Target, Regulator of ribonuclease activity B domain-containing protein: MRKASLPMFNKFIIGCVLAATTLLANAQSPALAQDAQVIESLRKNGSDFTKHHRVDYFFVMPSEASAKAIAAELAAAGFAVQQIGVPPKQKTWEVHVQRLQLVQVDDMQATTIAFTTLAKKYGGDYDGWGAPAAK

Starting nanobody, numbered sequentially along its chain: EVQLVESGGGLVQAGESLRLSCAASGSLSGTYLAGWYRQPPGKQREGVAAIVLEDPTVYAESVKGRFAISKANAKNTVYLQMNSLRPEDTAVYYCKVIDVDGDYWGQGTQVTVSS

Co-folded model of the target and the binder:
Amino acid sequence: MRKASLPMFNKFIIGCVLAATTLLANAQSPALAQDAQVIESLRKNGSDFTKHHRVDYFFVMPSEASAKAIAAELAAAGFAVQQIGVPPKQKTWEVHVQRLQLVQVDDMQATTIAFTTLAKKYGGDYDGWGAPAAK
Amino acid sequence: EVQLVESGGGLVQAGESLRLSCAASGSLSGTYLAGWYRQPPGKQREGVAAIVLEDPTVYAESVKGRFAISKANAKNTVYLQMNSLRPEDTAVYYCKVIDVDGDYWGQGTQVTVSS
Repeated sequence: MRKASLPMFNKFIIGCVLAATTLLANAQSPALAQDAQVIESLRKNGSDFTKHHRVDYFFVMPSEASAKAIAAELAAAGFAVQQIGVPPKQKTWEVHVQRLQLVQVDDMQATTIAFTTLAKKYGGDYDGWGAPAAK
Repeated sequence: EVQLVESGGGLVQAGESLRLSCAASGSLSGTYLAGWYRQPPGKQREGVAAIVLEDPTVYAESVKGRFAISKANAKNTVYLQMNSLRPEDTAVYYCKVIDVDGDYWGQGTQVTVSS
């Protein structure tokens, strides 16, 4: 089951992507353990990892300007901007981008590290990724 | 599509340095990921260093402080500077690029670090 219960993940079935580690590397952060858990969930749901997945990425930004800046940077690298906005009953700006891509644990963990740093550069947070299973 | 050719591998002694180069047949501007991966003898391929988008660099914990990745977009080349090499760094090193069209791998270059 793949699920995103956070408000900005409305197009995914309700759920939480936070997970305990399933494969430990020395000094592995909880966010990197979460990447491995999402991939394991895709595997359990029958994903074919030789195929491209429609991967959704989420950022929480403090302002419209910072949301537009990070979205522009991602768009320049070929990510499709799906939404920039303030979700109902929230004060922060959410950025949702999407990319059709292969999913490999090392790439997703490198992305998590890099996107966390990128979001912090603009004063925001990287909120993770998800994808429907690719069959 | 992009073709990648690695160079700069070889046999060195522990503590020495090597610089790997990865020449791309196309533009590296605006790539999602450009990175170096390695496959030690008898082990699975593992990530070493990556540039994600144009700015943040990411390193495996085992190489932080010793290795530095860089990308020269004007030369369509990705580099890996490897300092203070250890026998554990012995592997085939692969360049990888992910752009809007797909994932591309080089054929690899052998690095052997003797004690």

All structures, and the effect of every change, are inferred from computational predictions rather than measured.

## Design 1: T31L+K96N

The binder's Thr31, in CDR1, grazes target Ala77. Its Lys96, in CDR3, hydrogen-bonds to target Gln104 and forms a salt bridge with target Asp107. Flag on T31L+K96N: a large predicted affinity loss. No reliable binding pose emerges, and the starting design stays. Losing the lysine's charge pairing is a likely cause, though neither change is tested alone.

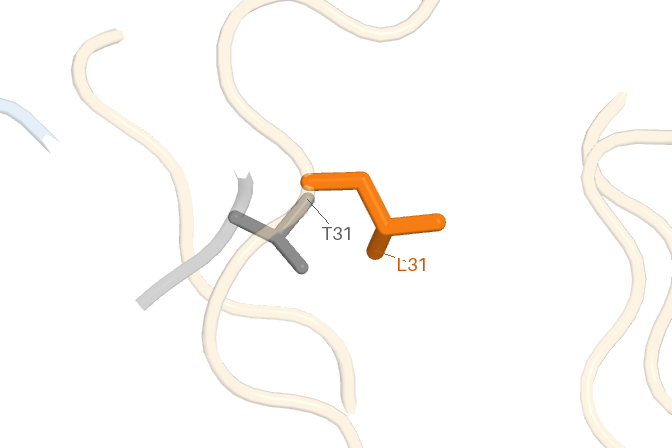
T31L laid onto the earlier pose, with the old side chain gray, the new one orange and no target residue (blue in other close-ups) near enough to draw. In every panel, a dashed line is a polar contact in that particular model; the description keeps to bonds found in a majority of the models.

## Design 2: K96H+V100D

In CDR3, Lys96 pairs with target Gln104 and Asp107, while Val100 brushes target Ala77, Gly78 and Arg99. K96H+V100D is a large loss for predicted binding. The binder cannot be placed with confidence. Histidine is shorter than lysine and mostly neutral, so it probably cannot sustain the salt bridge, but the new aspartate may also contribute.

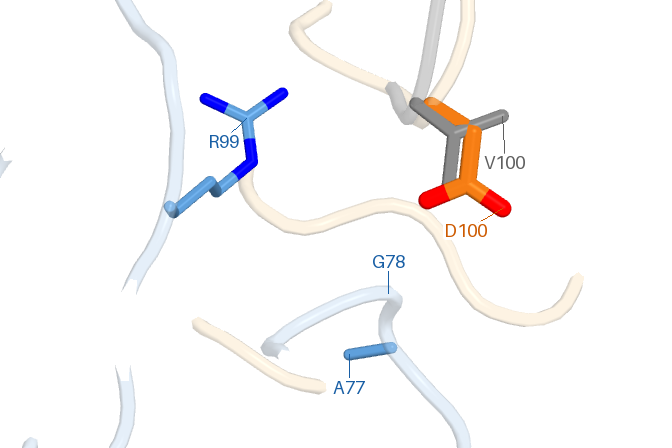
V100D laid onto the earlier pose, with target Ala77, Gly78 and Arg99.

## Design 3: Y32S

Tyr32, in CDR1, hydrogen-bonds to target Tyr57 and Thr111 and rests against target Phe79, Arg99 and Thr111. Against the best design so far, Y32S is predicted to underperform badly. No dependable complex is modelled. Serine keeps a hydroxyl, but presumably lacks both the reach for those bonds and the bulk to replace the ring.

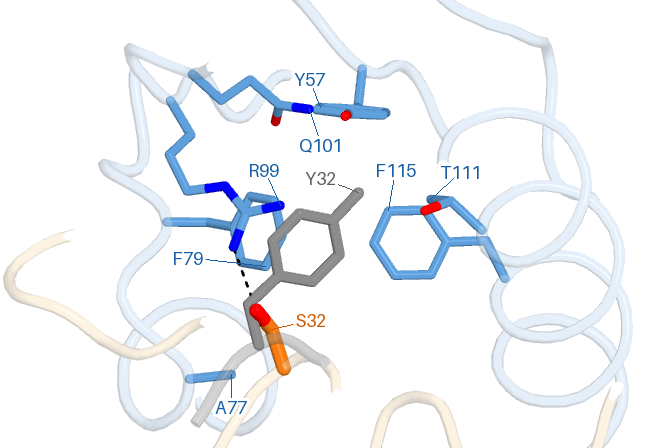
Y32S, with target residues including Tyr57, Phe79, Arg99 and Thr111.

## Design 4: L53D

Leu53, in CDR2, leans on target Phe115. Flag on L53D: a steep drop in expected affinity. The binder's position becomes uncertain. A carboxylate is costly to pull out of water, and an aromatic neighbor likely offers little in return.

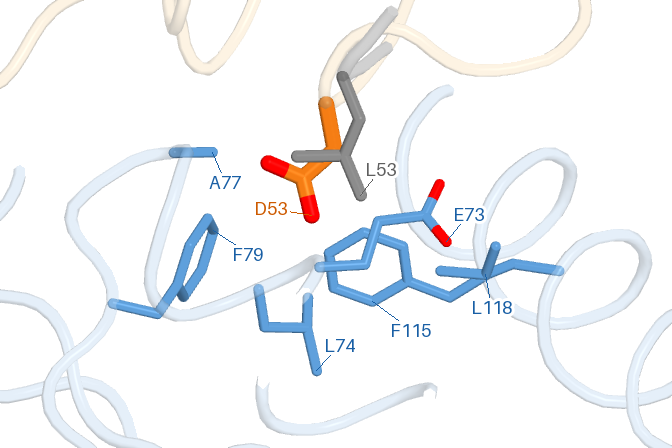
L53D laid onto the earlier pose, with target residues including Leu74, Phe79, Phe115 and Leu118.

## Design 5: L33F+D99R

Leu33, in CDR1, lightly contacts target Asp107, and Asp99, in CDR3, makes a backbone hydrogen bond to target Arg99. L33F+D99R is a loss for modelled binding.

The binder's Phe33 now meets target Ala110, and its new arginine keeps the backbone bond. However, the pose shifts: Tyr32 stops packing against target Thr111, framework Gly47 loses its backbone bond to target Asp106, and Leu53 comes off target Phe115. Either larger side chain could be displacing the binder.

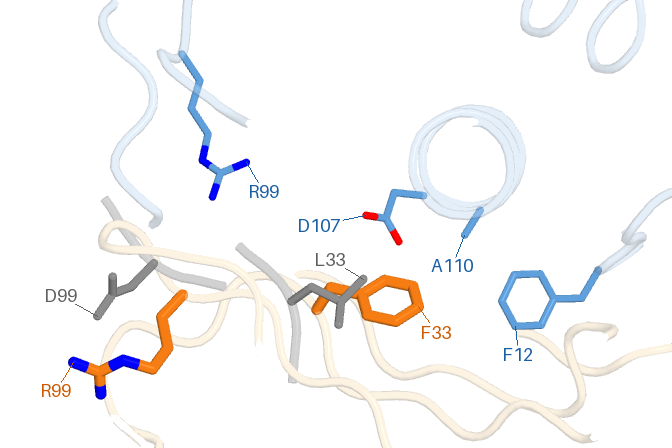
L33F+D99R, with target Phe12, Arg99, Asp107 and Ala110.

## Design 6: Y32I+V58F

Binder Tyr32 bonds to target Tyr57 and Thr111, and Val58, in CDR2, sits on the target's helical Ala110, Ile113 and Ala114. The pair is predicted to fall far behind the best design so far. No convincing pose is found. Isoleucine is hydrophobic but has neither ring nor hydroxyl, which may be explanation enough; the effect of Phe58 cannot be separated.

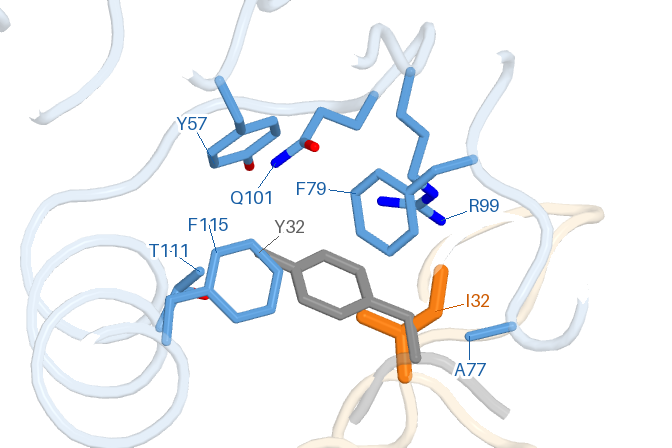
Y32I, with target residues including Tyr57, Phe79, Arg99 and Thr111.

## Design 7: T31Y

Binder Thr31 makes only glancing contact with target Ala77. Flag on T31Y: a predicted affinity loss. The tyrosine finds no consistent partner, although binder Ile98 now packs against target Asp107. These contacts do not explain the decline.

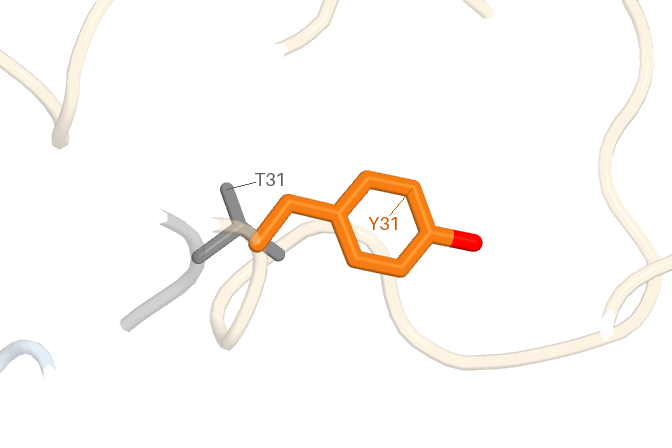
T31Y, with no target residue close enough to draw.

## Design 8: T31V+D55N

Binder Thr31 skims target Ala77, and Asp55, in CDR2, forms a salt bridge with target Lys121. T31V+D55N is a gain for predicted binding, and both changes carry forward.

Neither Val31 nor Asn55 holds a steady contact with the target, so the contacts leave the gain unexplained and neither change can take the credit. The salt bridge appears dispensable, as can happen when water competes for exposed charges.

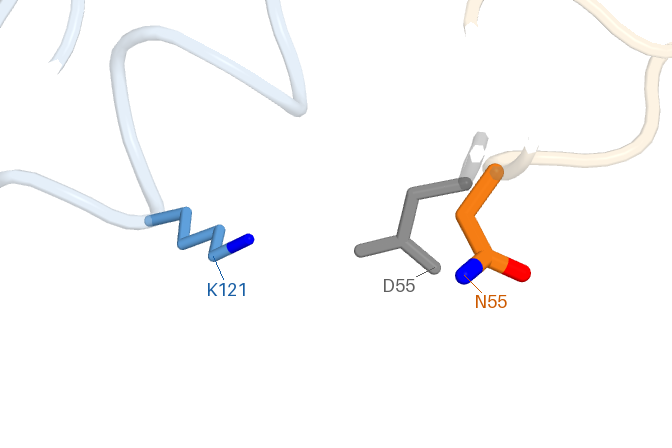
D55N, with target Lys121.

## Design 9: P56Y

In the best design so far, Pro56 of CDR2 lies against target Ala114 and Thr117. P56Y is predicted to outperform that design and carries forward with T31V+D55N.

Tyr56 keeps the proline's contacts, extends to target Leu118 and hydrogen-bonds to target Glu73. The likely benefit is a ring that covers more of the helical surface while its hydroxyl can reach a polar partner. Removing proline may also relax the loop.

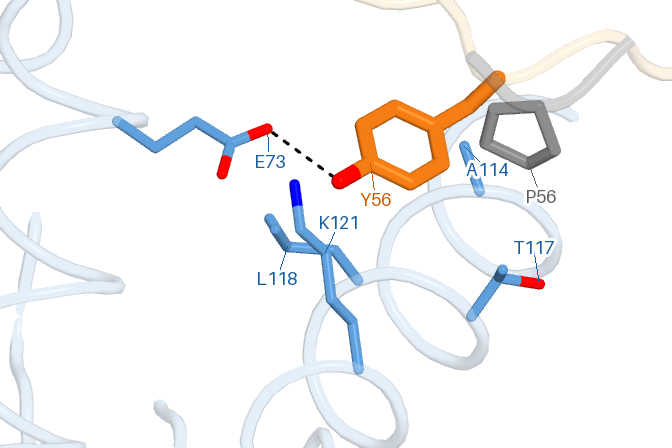
P56Y, with target Glu73, Ala114, Thr117, Leu118 and Lys121.

## Design 10: G30L+Y32V

In CDR1, Gly30 just reaches target Ala76 and Ala77, while Tyr32 engages target Tyr57, Phe79, Arg99 and Thr111. Flag on G30L+Y32V: a large computed affinity loss.

Leu30 packs against target Ala77, and framework Tyr37 gains packing with target Asp106. Val32 still meets target Phe79 and Arg99, but the tyrosine's hydrogen bonds are gone, as is the backbone bond from binder Asp99 to target Arg99. The added packing apparently cannot replace these polar links.

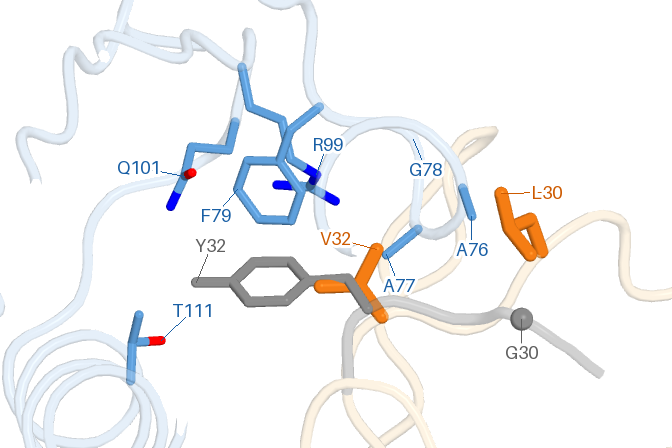
G30L+Y32V, with target residues including Ala76, Ala77, Phe79, Arg99 and Thr111.

## Design 11: Y32D+L53M

Binder Tyr32 nestles against target Phe79, Arg99 and Thr111, and binder Leu53 against target Phe115. Y32D+L53M is a heavy loss for expected binding. The prediction settles on no trustworthy pose. Exchanging the ring for a short acid is the likelier cause, since methionine is a fairly conservative replacement for leucine.

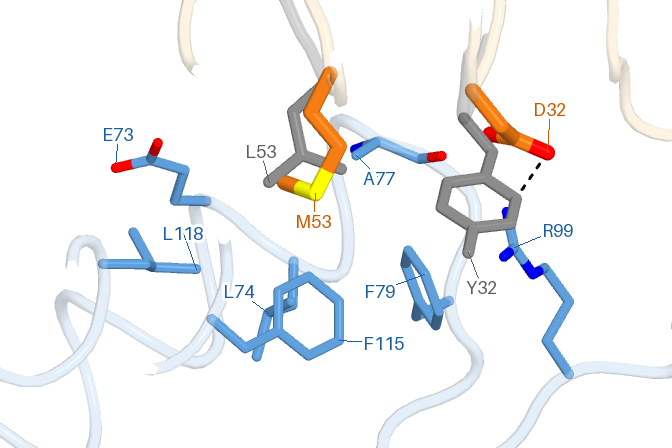
Y32D+L53M, with target residues including Phe79, Arg99, Phe115 and Leu118.

## Design 12: Y32D

Binder Tyr32, the hydrogen-bond partner of target Tyr57 and Thr111, now changes alone. Y32D is predicted to trail the best design so far by a wide margin. The pose is again unresolved, so this change suffices without L53M. Even with target Arg99 nearby, a negative charge seems no substitute for the ring and its hydroxyl.

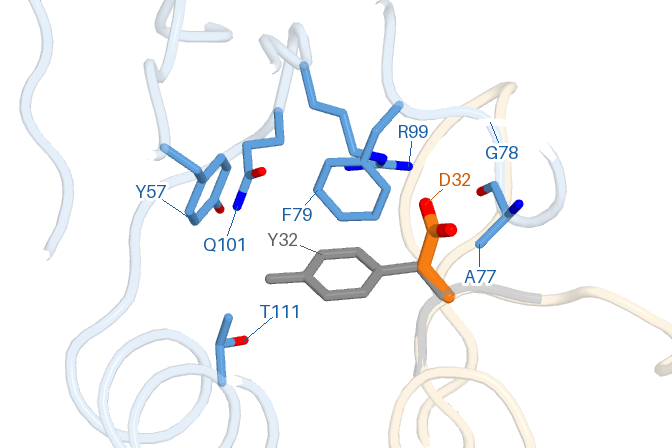
Y32D laid onto the earlier pose, with target residues including Tyr57, Phe79, Arg99 and Thr111.

## Design 13: L53A

Binder Leu53 rests on the ring of target Phe115. Flag on L53A: lower predicted affinity. Ala53 only brushes target Ala77 and Phe115. Taken with L53D, this suggests that the site rewards hydrophobic bulk and tolerates a small nonpolar residue better than an acidic one.

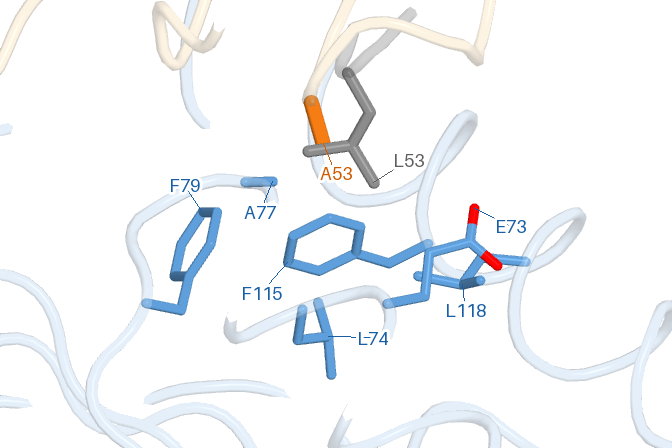
L53A, with target residues including Ala77, Phe79, Phe115 and Leu118.

## Design 14: I98H

Ile98, in CDR3, has marginal contact with target Arg99 and Asp107. I98H is a large loss for modelled binding.

His98 hydrogen-bonds to those same residues, and binder Asp103 is no longer close to the like charge of target Asp107. Meanwhile, binder Tyr56 loses its bond to target Glu73. That loss, or the cost of burying a polar ring, may outweigh the new bonds, though the contacts do not fully explain so large a drop.

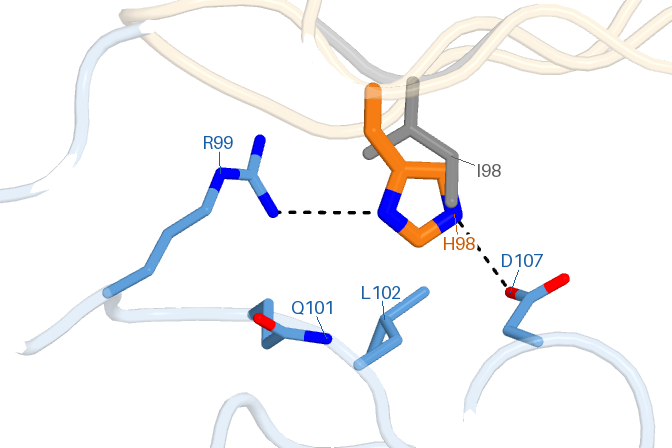
I98H, with target Arg99, Gln101, Leu102 and Asp107.

## Design 15: I98T

Binder Ile98 lies at the edge of contact with target Arg99 and Asp107. Against the best design so far, I98T is expected to underperform. Thr98 retains only a faint touch on target Arg99. Both polar replacements fare worse, hinting that isoleucine's nonpolar bulk helps, perhaps by supporting the loop.

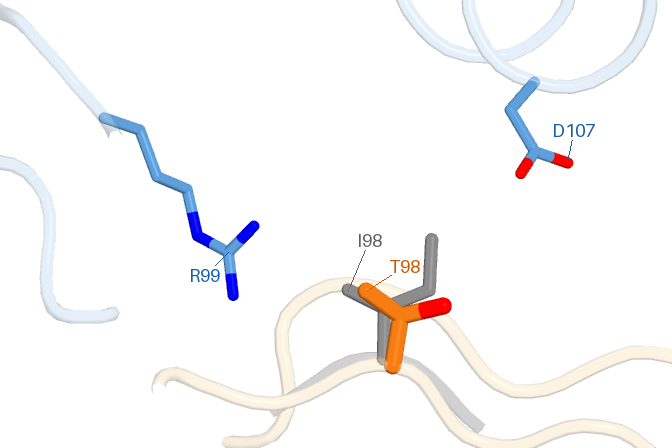
I98T, with target Arg99 and Asp107.

## Design 16: V52L+Y56N

In CDR2, Val52 fits against target Ala110 and Ala114, while Tyr56 bonds to target Glu73 and covers target Ala114, Thr117 and Leu118. Flag on V52L+Y56N: a sharp fall in predicted affinity. No credible pose remains. Asparagine probably cannot span the tyrosine's footprint, and leucine may crowd the helix, but their effects are not separated.

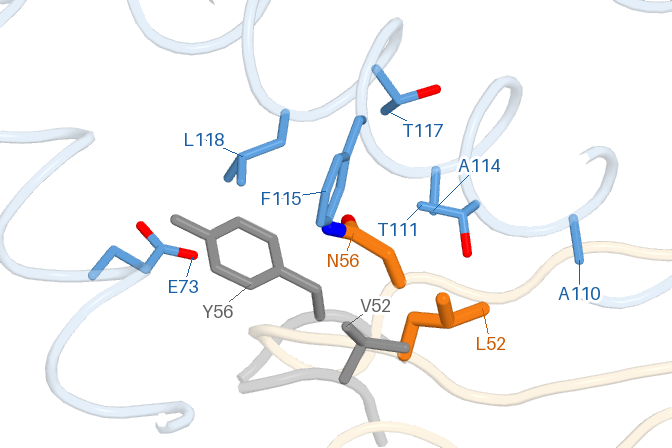
V52L+Y56N, with target residues including Glu73, Ala110, Ala114, Thr117 and Leu118.

## Design 17: Y32R+Y56S

Binder Tyr32 bonds to target Tyr57 and Thr111, binder Tyr56 bonds to target Glu73, and both add packing. Y32R+Y56S is a major loss for computed binding. The complex cannot be modelled reliably. Removing Tyr32 may be sufficient, as before, and losing the Tyr56 ring could add to the cost.

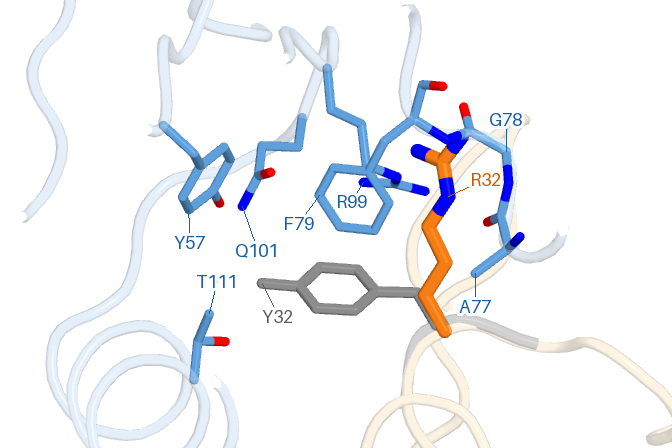
Y32R laid onto the earlier pose, with target residues including Tyr57, Phe79, Arg99 and Thr111.

## Final design

The overall best is design 9, carrying T31V+D55N+P56Y. It is predicted to bind far better than the starting nanobody, and its interface is modelled with confidence.

Final sequence: EVQLVESGGGLVQAGESLRLSCAASGSLSGVYLAGWYRQPPGKQREGVAAIVLENYTVYAESVKGRFAISKANAKNTVYLQMNSLRPEDTAVYYCKVIDVDGDYWGQGTQVTVSS

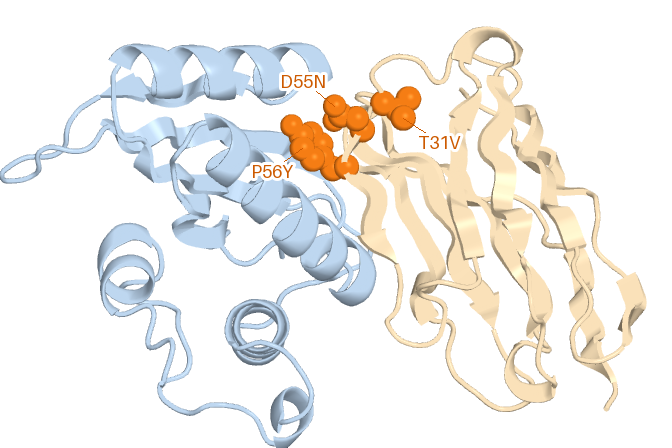
The final complex, with the target pale blue, the binder pale orange and the side chains that differ from the start as orange spheres.

## What this target wants

The predictions favor tyrosine at binder position 32, packed against target Phe79, Arg99 and Thr111 and hydrogen-bonded to target Tyr57 and Thr111. They also favor a hydrophobic CDR2 face along the target helix from Ala110 to Leu118. Here Leu53 covers target Phe115, and Tyr56 combines packing with a bond to target Glu73. Val52 and Val58 complete that face, though neither is tested alone.

On the polar side, the favored design keeps a positive Lys96 beside target Gln104 and Asp107, a preference suggested only by paired changes. Hydrogen bonds also run from binder Tyr37 to target Asp107 and, through backbone, from binder Gly47 and Asp99 to target Asp106 and Arg99 respectively. Binder position 98 does better as isoleucine than as histidine or threonine, and Val31 and Asn55 are favored as a pair.

The predictions argue against replacing the binder's Tyr32, making Leu53 small or acidic, putting tyrosine at position 31, or gaining new contacts at the expense of those that already hold the pose.